# Questions and answers on a minibinder for a phage tail terminator

## What is the target, and where does the binder sit?

The target is a tail terminator from Alphaproteobacteria, possibly one domain of the full protein. Proteins of this family cap the tail tube of a phage as it is built.

Target sequence: MPSTRERVLQAVADLLKTALPQAAHSRNEVKPQIIPAGGFVNVDDGDPGEPEVTLNPTTYIFSHEIPVEVAANGTRSLSAEARLDAMLQAIGTAVAADRTLGGLCDYLLVSAATTEPLTAEGAPVSRAALIGITAVYGTPDPLN

The site is mostly strand surface, with loops at its edges. Y107, L109, V110, V136 and I61 offer greasy or aromatic surface, and T54 and S63 are small and polar. Charge comes from D106 and E52, which are acidic, and from R99, which is basic and sits in a loop beside T100. A second loop carries L55 and N56.

The binder is a minibinder of 76 residues that meets this site mainly through four strands.

Starting binder sequence: SYVDVRIYNQFGNVFFLIVDFEDDSGFKIRFRAPAEYEKGRVEKIQFPEVVKNLPDEILEEIEKAIVKKVDEYLNQ

Predicted structure:
Amino acid sequence: MPSTRERVLQAVADLLKTALPQAAHSRNEVKPQIIPAGGFVNVDDGDPGEPEVTLNPTTYIFSHEIPVEVAANGTRSLSAEARLDAMLQAIGTAVAADRTLGGLCDYLLVSAATTEPLTAEGAPVSRAALIGITAVYGTPDPLN
Amino acid sequence: SYVDVRIYNQFGNVFFLIVDFEDDSGFKIRFRAPAEYEKGRVEKIQFPEVVKNLPDEILEEIEKAIVKKVDEYLNQ
């Protein structure tokens, strides 16, 4: 059975896949030079950080920062900006609808997005955003 | 019965709590529950599944203790 850390990461990735089923989804990857037509989402393992430790029983409570990269192309009918914004709104809505990952974590938090244009010769106009999802969860063992 | 609530962290409007409950029969439970604060009050508490199955009287006592602790913390 995977560690709680890995189960949380998998659950976050799955939540994003459900929220954005037409996007290409990856884990710990760089975004492609040409963004797929349905968009692109990448979930990095990120940083569990230093835990709060409680006793009786000993519990390590992590605020695990999970970077999420999101990218979209413009189309004839919608700009890259508008399509990226819609993807970010879908992610925010999905997190708000499942703050606990079905009880796997205590709470999911989302950060404000930072956005940038993506420039590549011959590629469609596109934009990317970097957001953070913070998962708060406790384990009896820091490596469990 | 006895309820102790400790705030161990806060991110924005969400308070991260450790709750200890004990009743006169010796039943004890300790758990974590985030409390969402909106519109000047605690609006929602994310109880673990095992806690949701406790009798309503116990859940009400725990909820009152959480609300009291958060309000006290914010009025310091």
């Amino acid at each position: 059975m995977p560690s709680t850390r890995e189960r949380v990461l998998q659950a976050v990735a799955d939540l994003l896949k459900t929220a954005l089923p037409q996007a290409a989804h990856s884990r710990n990857e760089v975004k492609p030079q040409i963004i797929p037509a349905g968009g692109f989402v990448n979930v990095d393992d990120g940083d569990p950080g230093e835990p709060e430790v409680t006793l009786n029983p000993t519990t390590y409570i992590f605020s695990h920062e999970i970077p999420v990269e999101v990218a979209a192309n413009g189309t004839r009918s919608l700009s890259a900006e508008a399509r990226l914004d819609a993807m970010l709104q879908a992610i925010g809505t999905a997190v708000a609808a499942d703050r606990t990952l079905g009880g796997l974590c205590d709470y999911l938090l989302v950060s404000a997005a930072t956005t940038e244009p993506l420039t590549a010769e011959g590629a469609p106009v596109s934009r990317a955003a970097l957001i953070g999802i913070t998962a708060v969860y406790g384990t009896p063992d820091p490596l469990n | 019965s006895y309820v102790d609530v400790r705030i161990y962290n806060q991110f924005g409007n969400v308070f991260f709590l450790i709750v200890d409950f004990e009743d006169d029969s010796g039943f004890k439970i300790r758990f974590r529950a985030p409390a969402e604060y909106e519109k000047g009050r605690v609006e929602k508490i994310q109880f673990p599944e095992v806690v949701k199955n406790l009798p309503d009287e116990i859940l009400e006592e725990i909820e009152k203790a959480i609300v009291k602790k958060v309000d006290e913390y914010l009025n310091q």

How are the variants judged? Everything here, structures and outcomes alike, is computed rather than measured: a model scores the predicted interfaces. Each variant is compared with the template, meaning the best design so far.

## F16L + R32K

In the template, F16 on the binder's second strand lies against the target's Y107 and V136. R32, on the third strand, touches I61 and D106 and forms a salt bridge with D106. Would one expect the F16L + R32K variant to bind the target less well than the template?

Yes, the predicted result is much weaker binding, and the template stays as it is. The model places neither new side chain reliably, so their contacts cannot be described. One plausible inference is that leucine, lacking an aromatic ring, is a poorer partner for Y107, but the pair does not show which substitution does the harm.

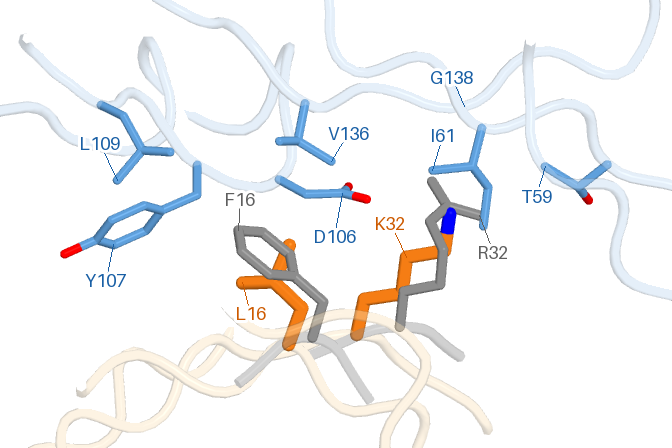
F16L and R32K near target residues I61, D106, Y107 and V136, with the old side chains in gray, the new ones in orange and the target's residues in blue. Each close-up shows one of several predicted models, with close polar atoms joined by dashes; the discussion ignores those that don't recur across predictions.

## R30M + E36M

Both positions are on the binder's third strand. R30 hydrogen-bonds through its side chain to the backbone of the target's L55, while E36 touches Y107 and hydrogen-bonds to it. In the computational model, does R30M + E36M tighten or loosen the complex?

It loosens the modelled complex badly, so neither substitution is kept. Again the new side chains have no dependable placement. Methionine cannot make a side-chain hydrogen bond of the kind either old residue makes, which may be the cost, though the two changes are not separated here.

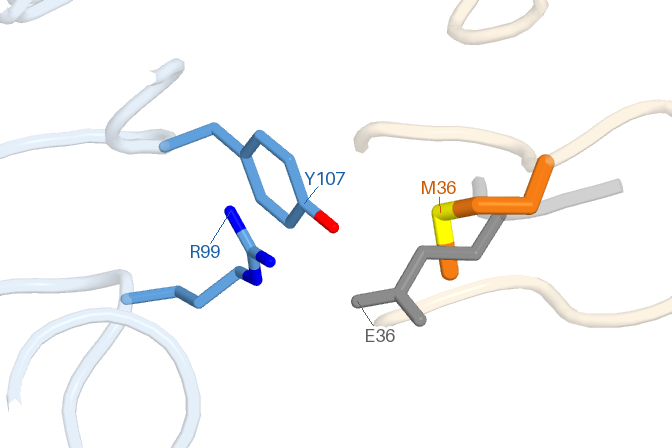
E36M beside target residues R99 and Y107.

## N9S + F16M

N9, on the first strand, only grazes the target's S63. F16 still rests against Y107 and V136. What does N9S + F16M do to the binder's predicted affinity?

It lowers it, and the template is unchanged. The contacts do not explain why: M16 still reaches both Y107 and V136, and the binder's F11 even gains contact with V136. S9 has no lasting contact with the target, but N9 had little to lose. The loss of the aromatic ring at position 16 is a possible cause, not a demonstrated one.

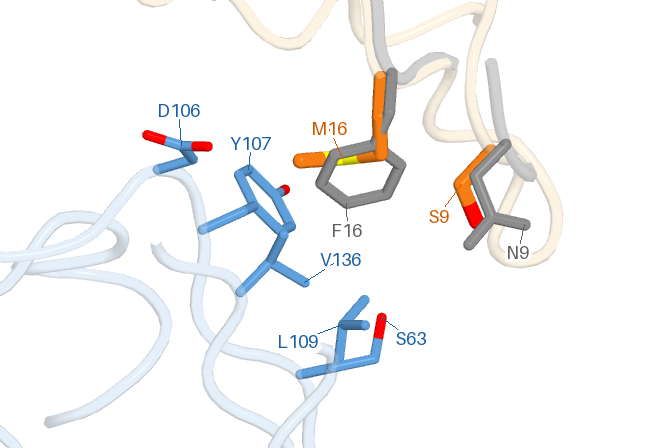
N9S and F16M near target residues S63, Y107, L109 and V136.

## F11M + I18L

F11, on the first strand, lies against the target's S63 and L109. I18, on the second, lies against T54. Predict the outcome of F11M + I18L on complex formation with the target.

Complex formation is predicted to be favoured, and both substitutions join the template. M11 keeps L109, gives up S63 and picks up V136, while L18 stays on T54. A flexible, nonpolar methionine may suit the greasy pair L109 and V136, but the two substitutions arrive together and neither can claim the gain alone.

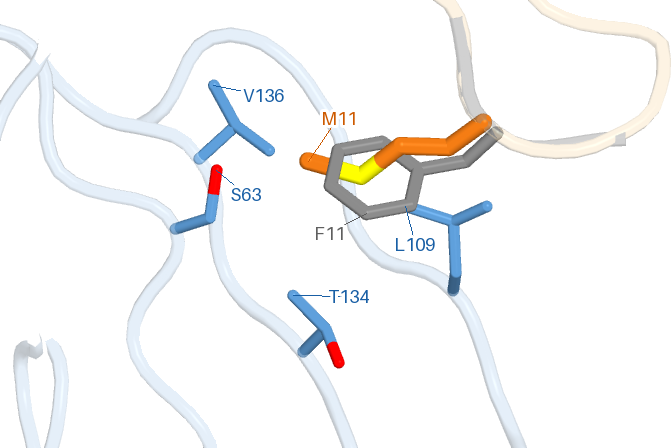
F11M near target residues S63, L109, T134 and V136.

## M11N + F16S

The template now has M11 against the target's L109 and V136, next to F16 against Y107 and V136. What is the expected binding outcome of M11N + F16S?

Much diminished binding is predicted, so M11 and F16 both stay. The model gives no trustworthy position for either new side chain. Asparagine and serine are small and polar where the target surface is largely nonpolar, a likely mismatch, though how the damage divides between the two positions is unknown.

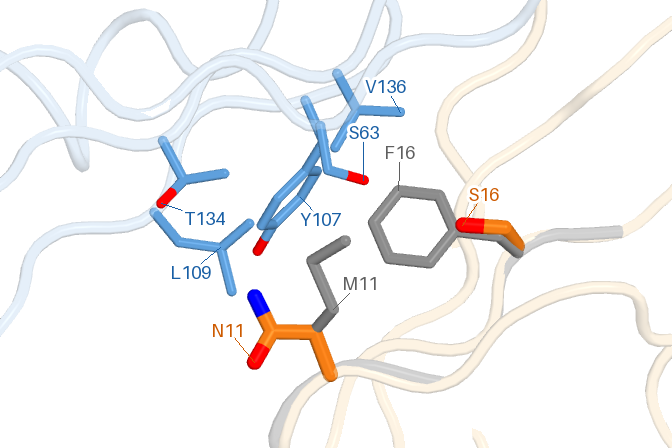
M11N and F16S, with the variant laid onto the earlier design's pose, near target residues L109, Y107 and V136.

## Q46K

Q46, on the binder's fourth strand, touches the target's T100 and Y107. Would one expect the Q46K variant to bind the target less well than the template?

Yes, the predicted result is weaker binding, and glutamine stays. K46 keeps Y107 but trades T100 for R99, and the binder's P34 loses its contact with D106. Lysine and R99 are both positively charged, so repulsion between them is a reasonable suspect.

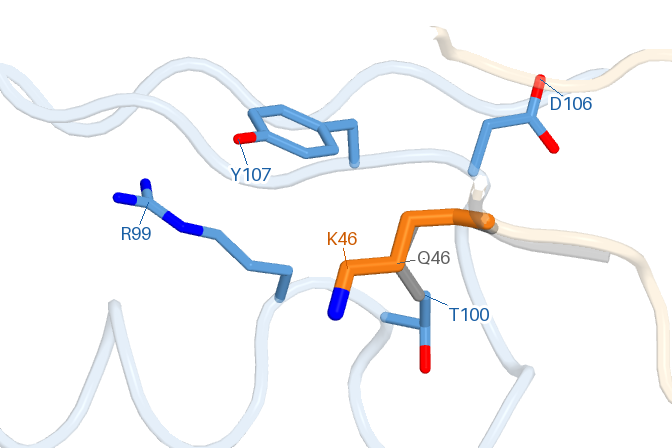
Q46K near target residues R99, T100, D106 and Y107.

## Q46H

The same glutamine, still touching the target's T100 and Y107, is now exchanged for histidine. In the computational model, does Q46H tighten or loosen the complex?

Neither: the modelled complex scores about the same, and the template keeps glutamine. H46 holds on to T100 and Y107 and adds R99. The extra contact brings no visible benefit, perhaps because histidine's ring is polar and offers less greasy surface than a purely hydrocarbon one.

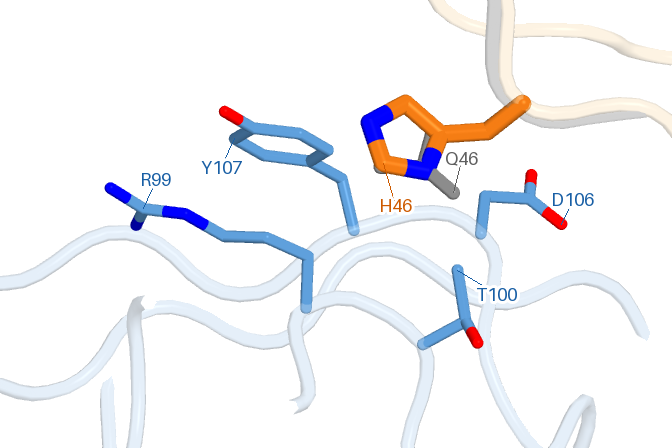
Q46H near target residues R99, T100, D106 and Y107.

## G12Q

G12 sits in a loop of the binder just after M11 and has no lasting contact with the target. What does G12Q do to the binder's predicted affinity?

It raises it, and Q12 enters the template. The new side chain lies against the target's L109 and hydrogen-bonds to the backbone of V110. Nearby, M11 gains S63 and loses V136. With only one substitution made, the predicted gain belongs to G12Q, and the likely reason is that a side chain able to hydrogen-bond now stands where glycine had none.

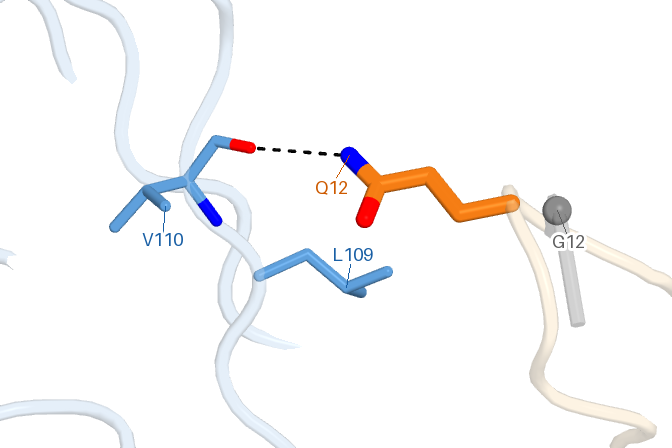
G12Q beside target residues L109 and V110.

## Q46F

In the current template Q46 touches only Y107 on the target. Predict the outcome of Q46F on complex formation.

Complex formation is predicted to be favoured, and F46 is carried forward. The phenylalanine reaches R99, T100 and Y107, and the binder's E36 gains a salt bridge with R99. A nonpolar aromatic ring beside the aromatic Y107 is a sensible match, and it avoids the positive charge that lysine brought to this spot.

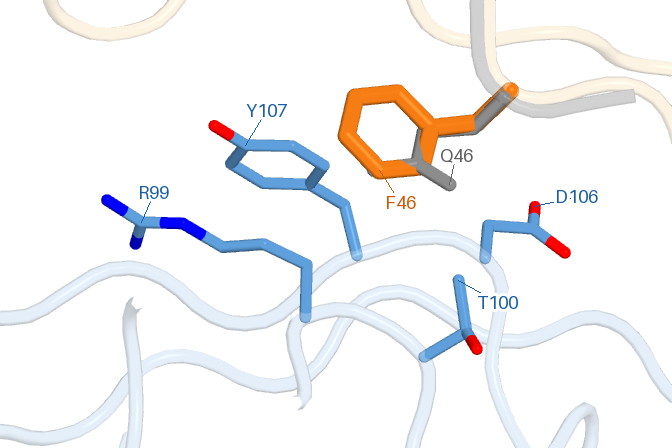
Q46F near target residues R99, T100, D106 and Y107.

## R30H + F46Y

R30 hydrogen-bonds to the backbone of the target's L55, and F46 touches R99, T100 and Y107. What is the expected binding outcome of R30H + F46Y?

Roughly unchanged binding is predicted, so the template stands. Y46 keeps all three of phenylalanine's contacts, as might be expected of another aromatic ring. H30 loses the hydrogen bond and merely brushes N56 and P57. That loss shows no net cost here, although a pair can hide two effects that cancel.

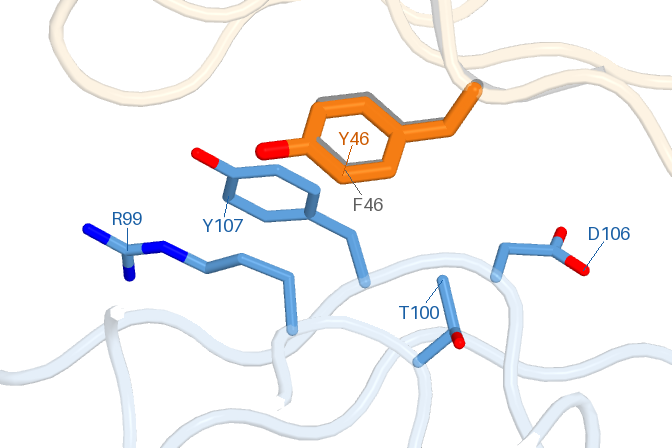
F46Y near target residues R99, T100, D106 and Y107.

## P34H + F46M

P34, on the third strand, lies against the target's D106 and Y107. F46 covers R99, T100 and Y107. Would one expect the P34H + F46M variant to bind the target less well than the template?

Yes, the predicted result is far weaker binding, and both old residues remain. H34 still touches D106 and Y107, but M46 keeps only Y107, and E36 loses its salt bridge with R99. The binder's Y8 gains a contact with E52, which does not make up for this. Methionine's lack of an aromatic ring may matter, though the share owed to P34H is unresolved.

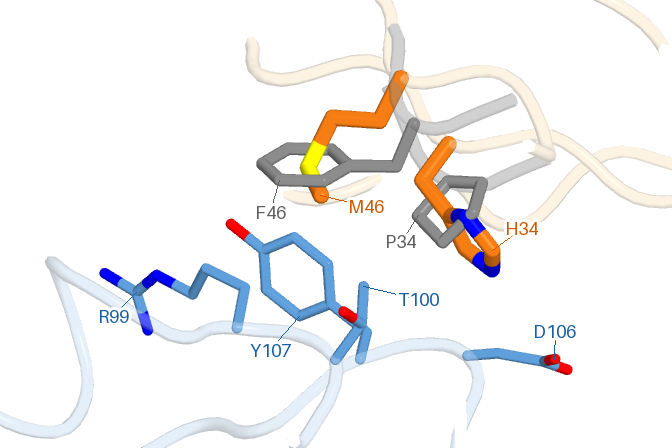
P34H and F46M near target residues R99, T100, D106 and Y107.

## L18M + P34Q

L18 rests on the target's T54, and P34 on D106 and Y107. In the computational model, does L18M + P34Q tighten or loosen the complex?

It loosens the modelled complex severely, and the template is kept. The contacts give little warning: M18 still meets T54, and Q34 still meets D106 and Y107. The one recorded loss is R30's hydrogen bond to the backbone of L55, which the R30H + F46Y variant also lacks without a predicted penalty. The cause stays open.

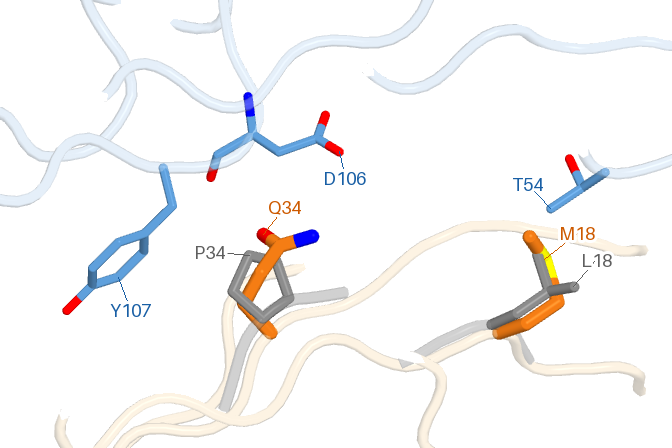
L18M and P34Q near target residues T54, D106 and Y107.

## R30F

R30 is now changed alone, giving up a charged side chain that hydrogen-bonds to the backbone of the target's L55. What does R30F do to the binder's predicted affinity?

Nothing meaningful; it holds steady, and the template keeps arginine. F30 loses the hydrogen bond but lies against T54 and P57. Elsewhere Y8 gains E52, while E36 loses its salt bridge with R99. New nonpolar contact probably offsets the lost polar ones.

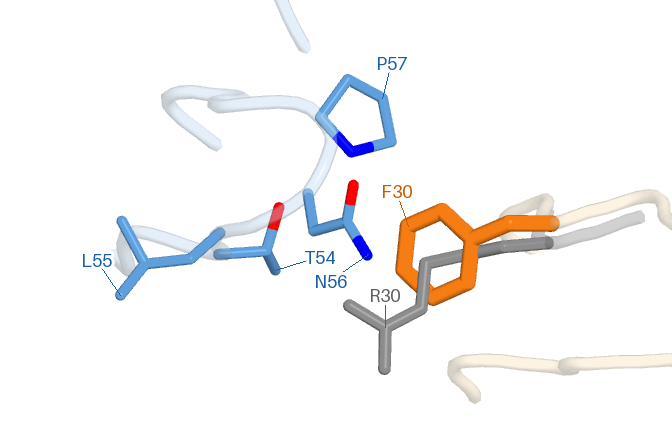
R30F near target residues T54, L55, N56 and P57.

## E36Q + F46Q

E36 makes a salt bridge with the target's R99 and both touches and hydrogen-bonds to Y107. F46 touches R99, T100 and Y107. Predict the outcome of E36Q + F46Q on complex formation.

Complex formation is predicted to be disfavoured, and neither glutamine is adopted. Q36 keeps the hydrogen bond to Y107 but, being uncharged, cannot form the salt bridge. Q46 retains only Y107. Both changes remove contacts, and the variant does not say which matters more.

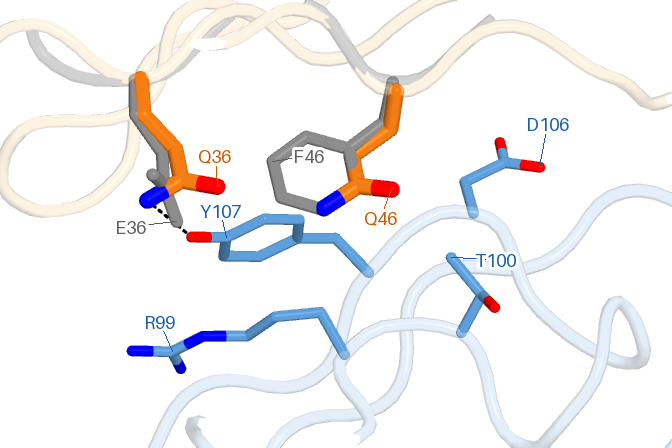
E36Q and F46Q near target residues R99, T100, D106 and Y107.

## V14Q

V14, on the binder's second strand, lies against the target's Y107. What is the expected binding outcome of V14Q?

Much diminished binding is predicted, so valine stays. The model finds no reliable placement for Q14. Here a single substitution carries the whole effect, and the likely reason is that a longer, polar side chain replaces a compact nonpolar one facing an aromatic ring.

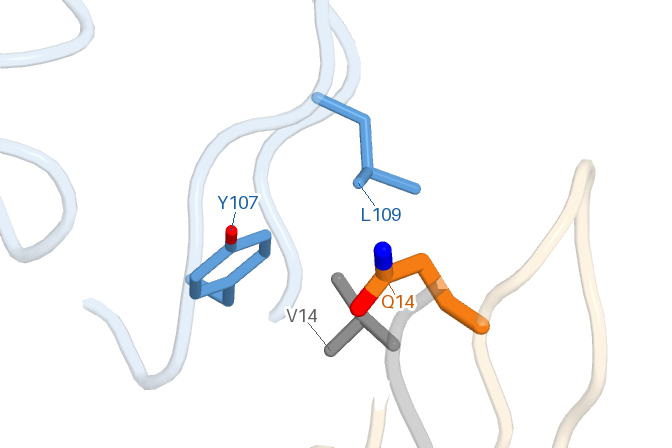
V14Q beside target residues Y107 and L109.

## E36Y

E36 still pairs with the target's R99 and hydrogen-bonds to Y107. Would one expect the E36Y variant to bind the target less well than the template?

Yes, the predicted result is weaker binding, and glutamate is retained. Y36 makes only slight contact with Y107, and both the salt bridge and the hydrogen bond are gone. Tyrosine carries no negative charge to offer R99, which fits the result.

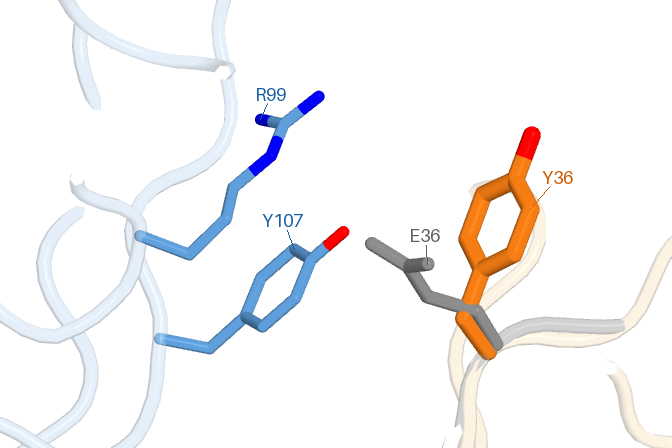
E36Y beside target residues R99 and Y107.

## R30K + E36F

R30 holds the backbone of the target's L55 by a hydrogen bond, and E36 holds R99 and Y107. In the computational model, does R30K + E36F tighten or loosen the complex?

It loosens the modelled complex greatly, and the template does not change. K30 preserves the hydrogen bond to L55, whereas F36 barely meets Y107 and has neither of glutamate's polar links. Suspicion therefore falls on the uncharged residue at position 36, but the pair does not prove it.

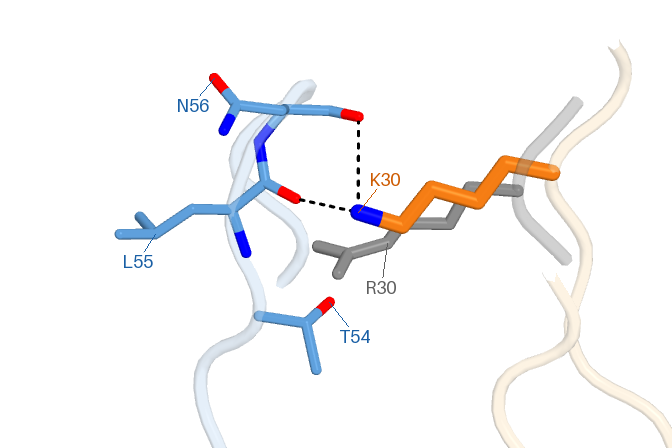
R30K near target residues T54, L55 and N56.

## R30E + P34S

R30 again starts with its hydrogen bond to the backbone of the target's L55, and P34 with its contacts to D106 and Y107. What does R30E + P34S do to the binder's predicted affinity?

It lowers it, so both old residues stay. E30 just skims N56, and S34 keeps Y107 but loses D106. Serine's smaller side chain may simply cover less of the target, though the charge reversal at position 30 could contribute too.

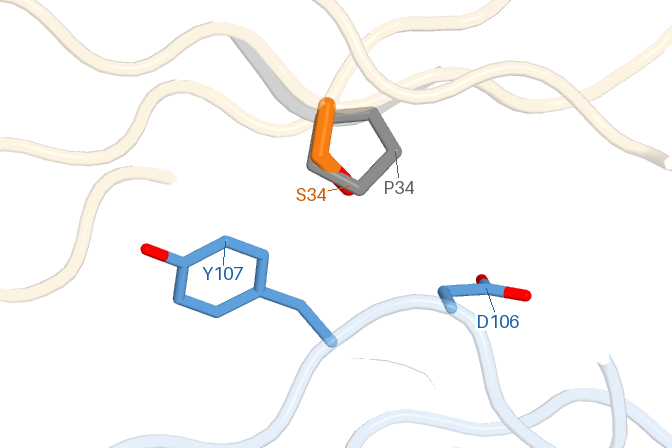
P34S beside target residues D106 and Y107.

## E36M

Methionine now replaces E36 alone, where glutamate has its salt bridge with the target's R99 and its hydrogen bond to Y107. Predict the outcome of E36M on complex formation.

Complex formation is predicted to be disfavoured, and the template keeps E36. M36 has only a faint contact with Y107 and neither polar link. As with tyrosine, the missing negative charge is the likely reason.

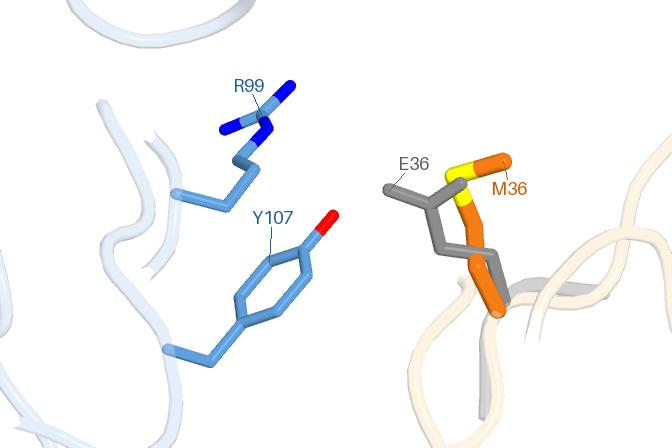
E36M beside target residues R99 and Y107.

## Which design comes out best?

The best design overall is the template that carries F11M, I18L, G12Q and Q46F. It is predicted to bind far better than the starting binder, though whether it binds in reality is unknown.

Final binder sequence: SYVDVRIYNQMQNVFFLLVDFEDDSGFKIRFRAPAEYEKGRVEKIFFPEVVKNLPDEILEEIEKAIVKKVDEYLNQ

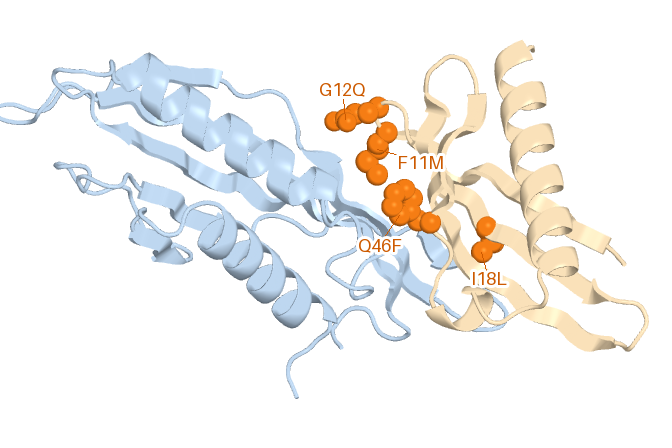
The whole final complex, with the target in pale blue, the binder in pale orange and the side chains that differ from the start as orange spheres.

## What does this target want from a binder?

The predictions favor nonpolar side chains around the target's Y107, L109 and V136. V14 is the clearest case, since glutamine alone there is heavily penalized. Phenylalanine is the safest choice at position 16: leucine, methionine and serine all appear in losing variants, though always with a partner. Methionine at 11 and leucine at 18 come in together with a gain, so their separate worth is unknown.

Position 46, near R99, T100 and Y107, favors an aromatic residue. Phenylalanine improves on glutamine, and tyrosine holds level in a paired variant. Lysine is best avoided beside R99, and methionine looks poor, with the doubt that P34H came along with it.

Position 36 favors glutamate, whose negative charge suits R99. Tyrosine and methionine each lose on their own. The salt bridge is not the whole story, however, because R30F breaks it without a predicted loss.

At position 12, glutamine adds contact with L109 and a hydrogen bond to the backbone of V110, a predicted gain that rests on one substitution. Position 30 is more forgiving: arginine and phenylalanine score alike. Proline at 34 and arginine at 32, which pairs with D106, are worth keeping, but their replacements were only tried in combination, so that advice is tentative.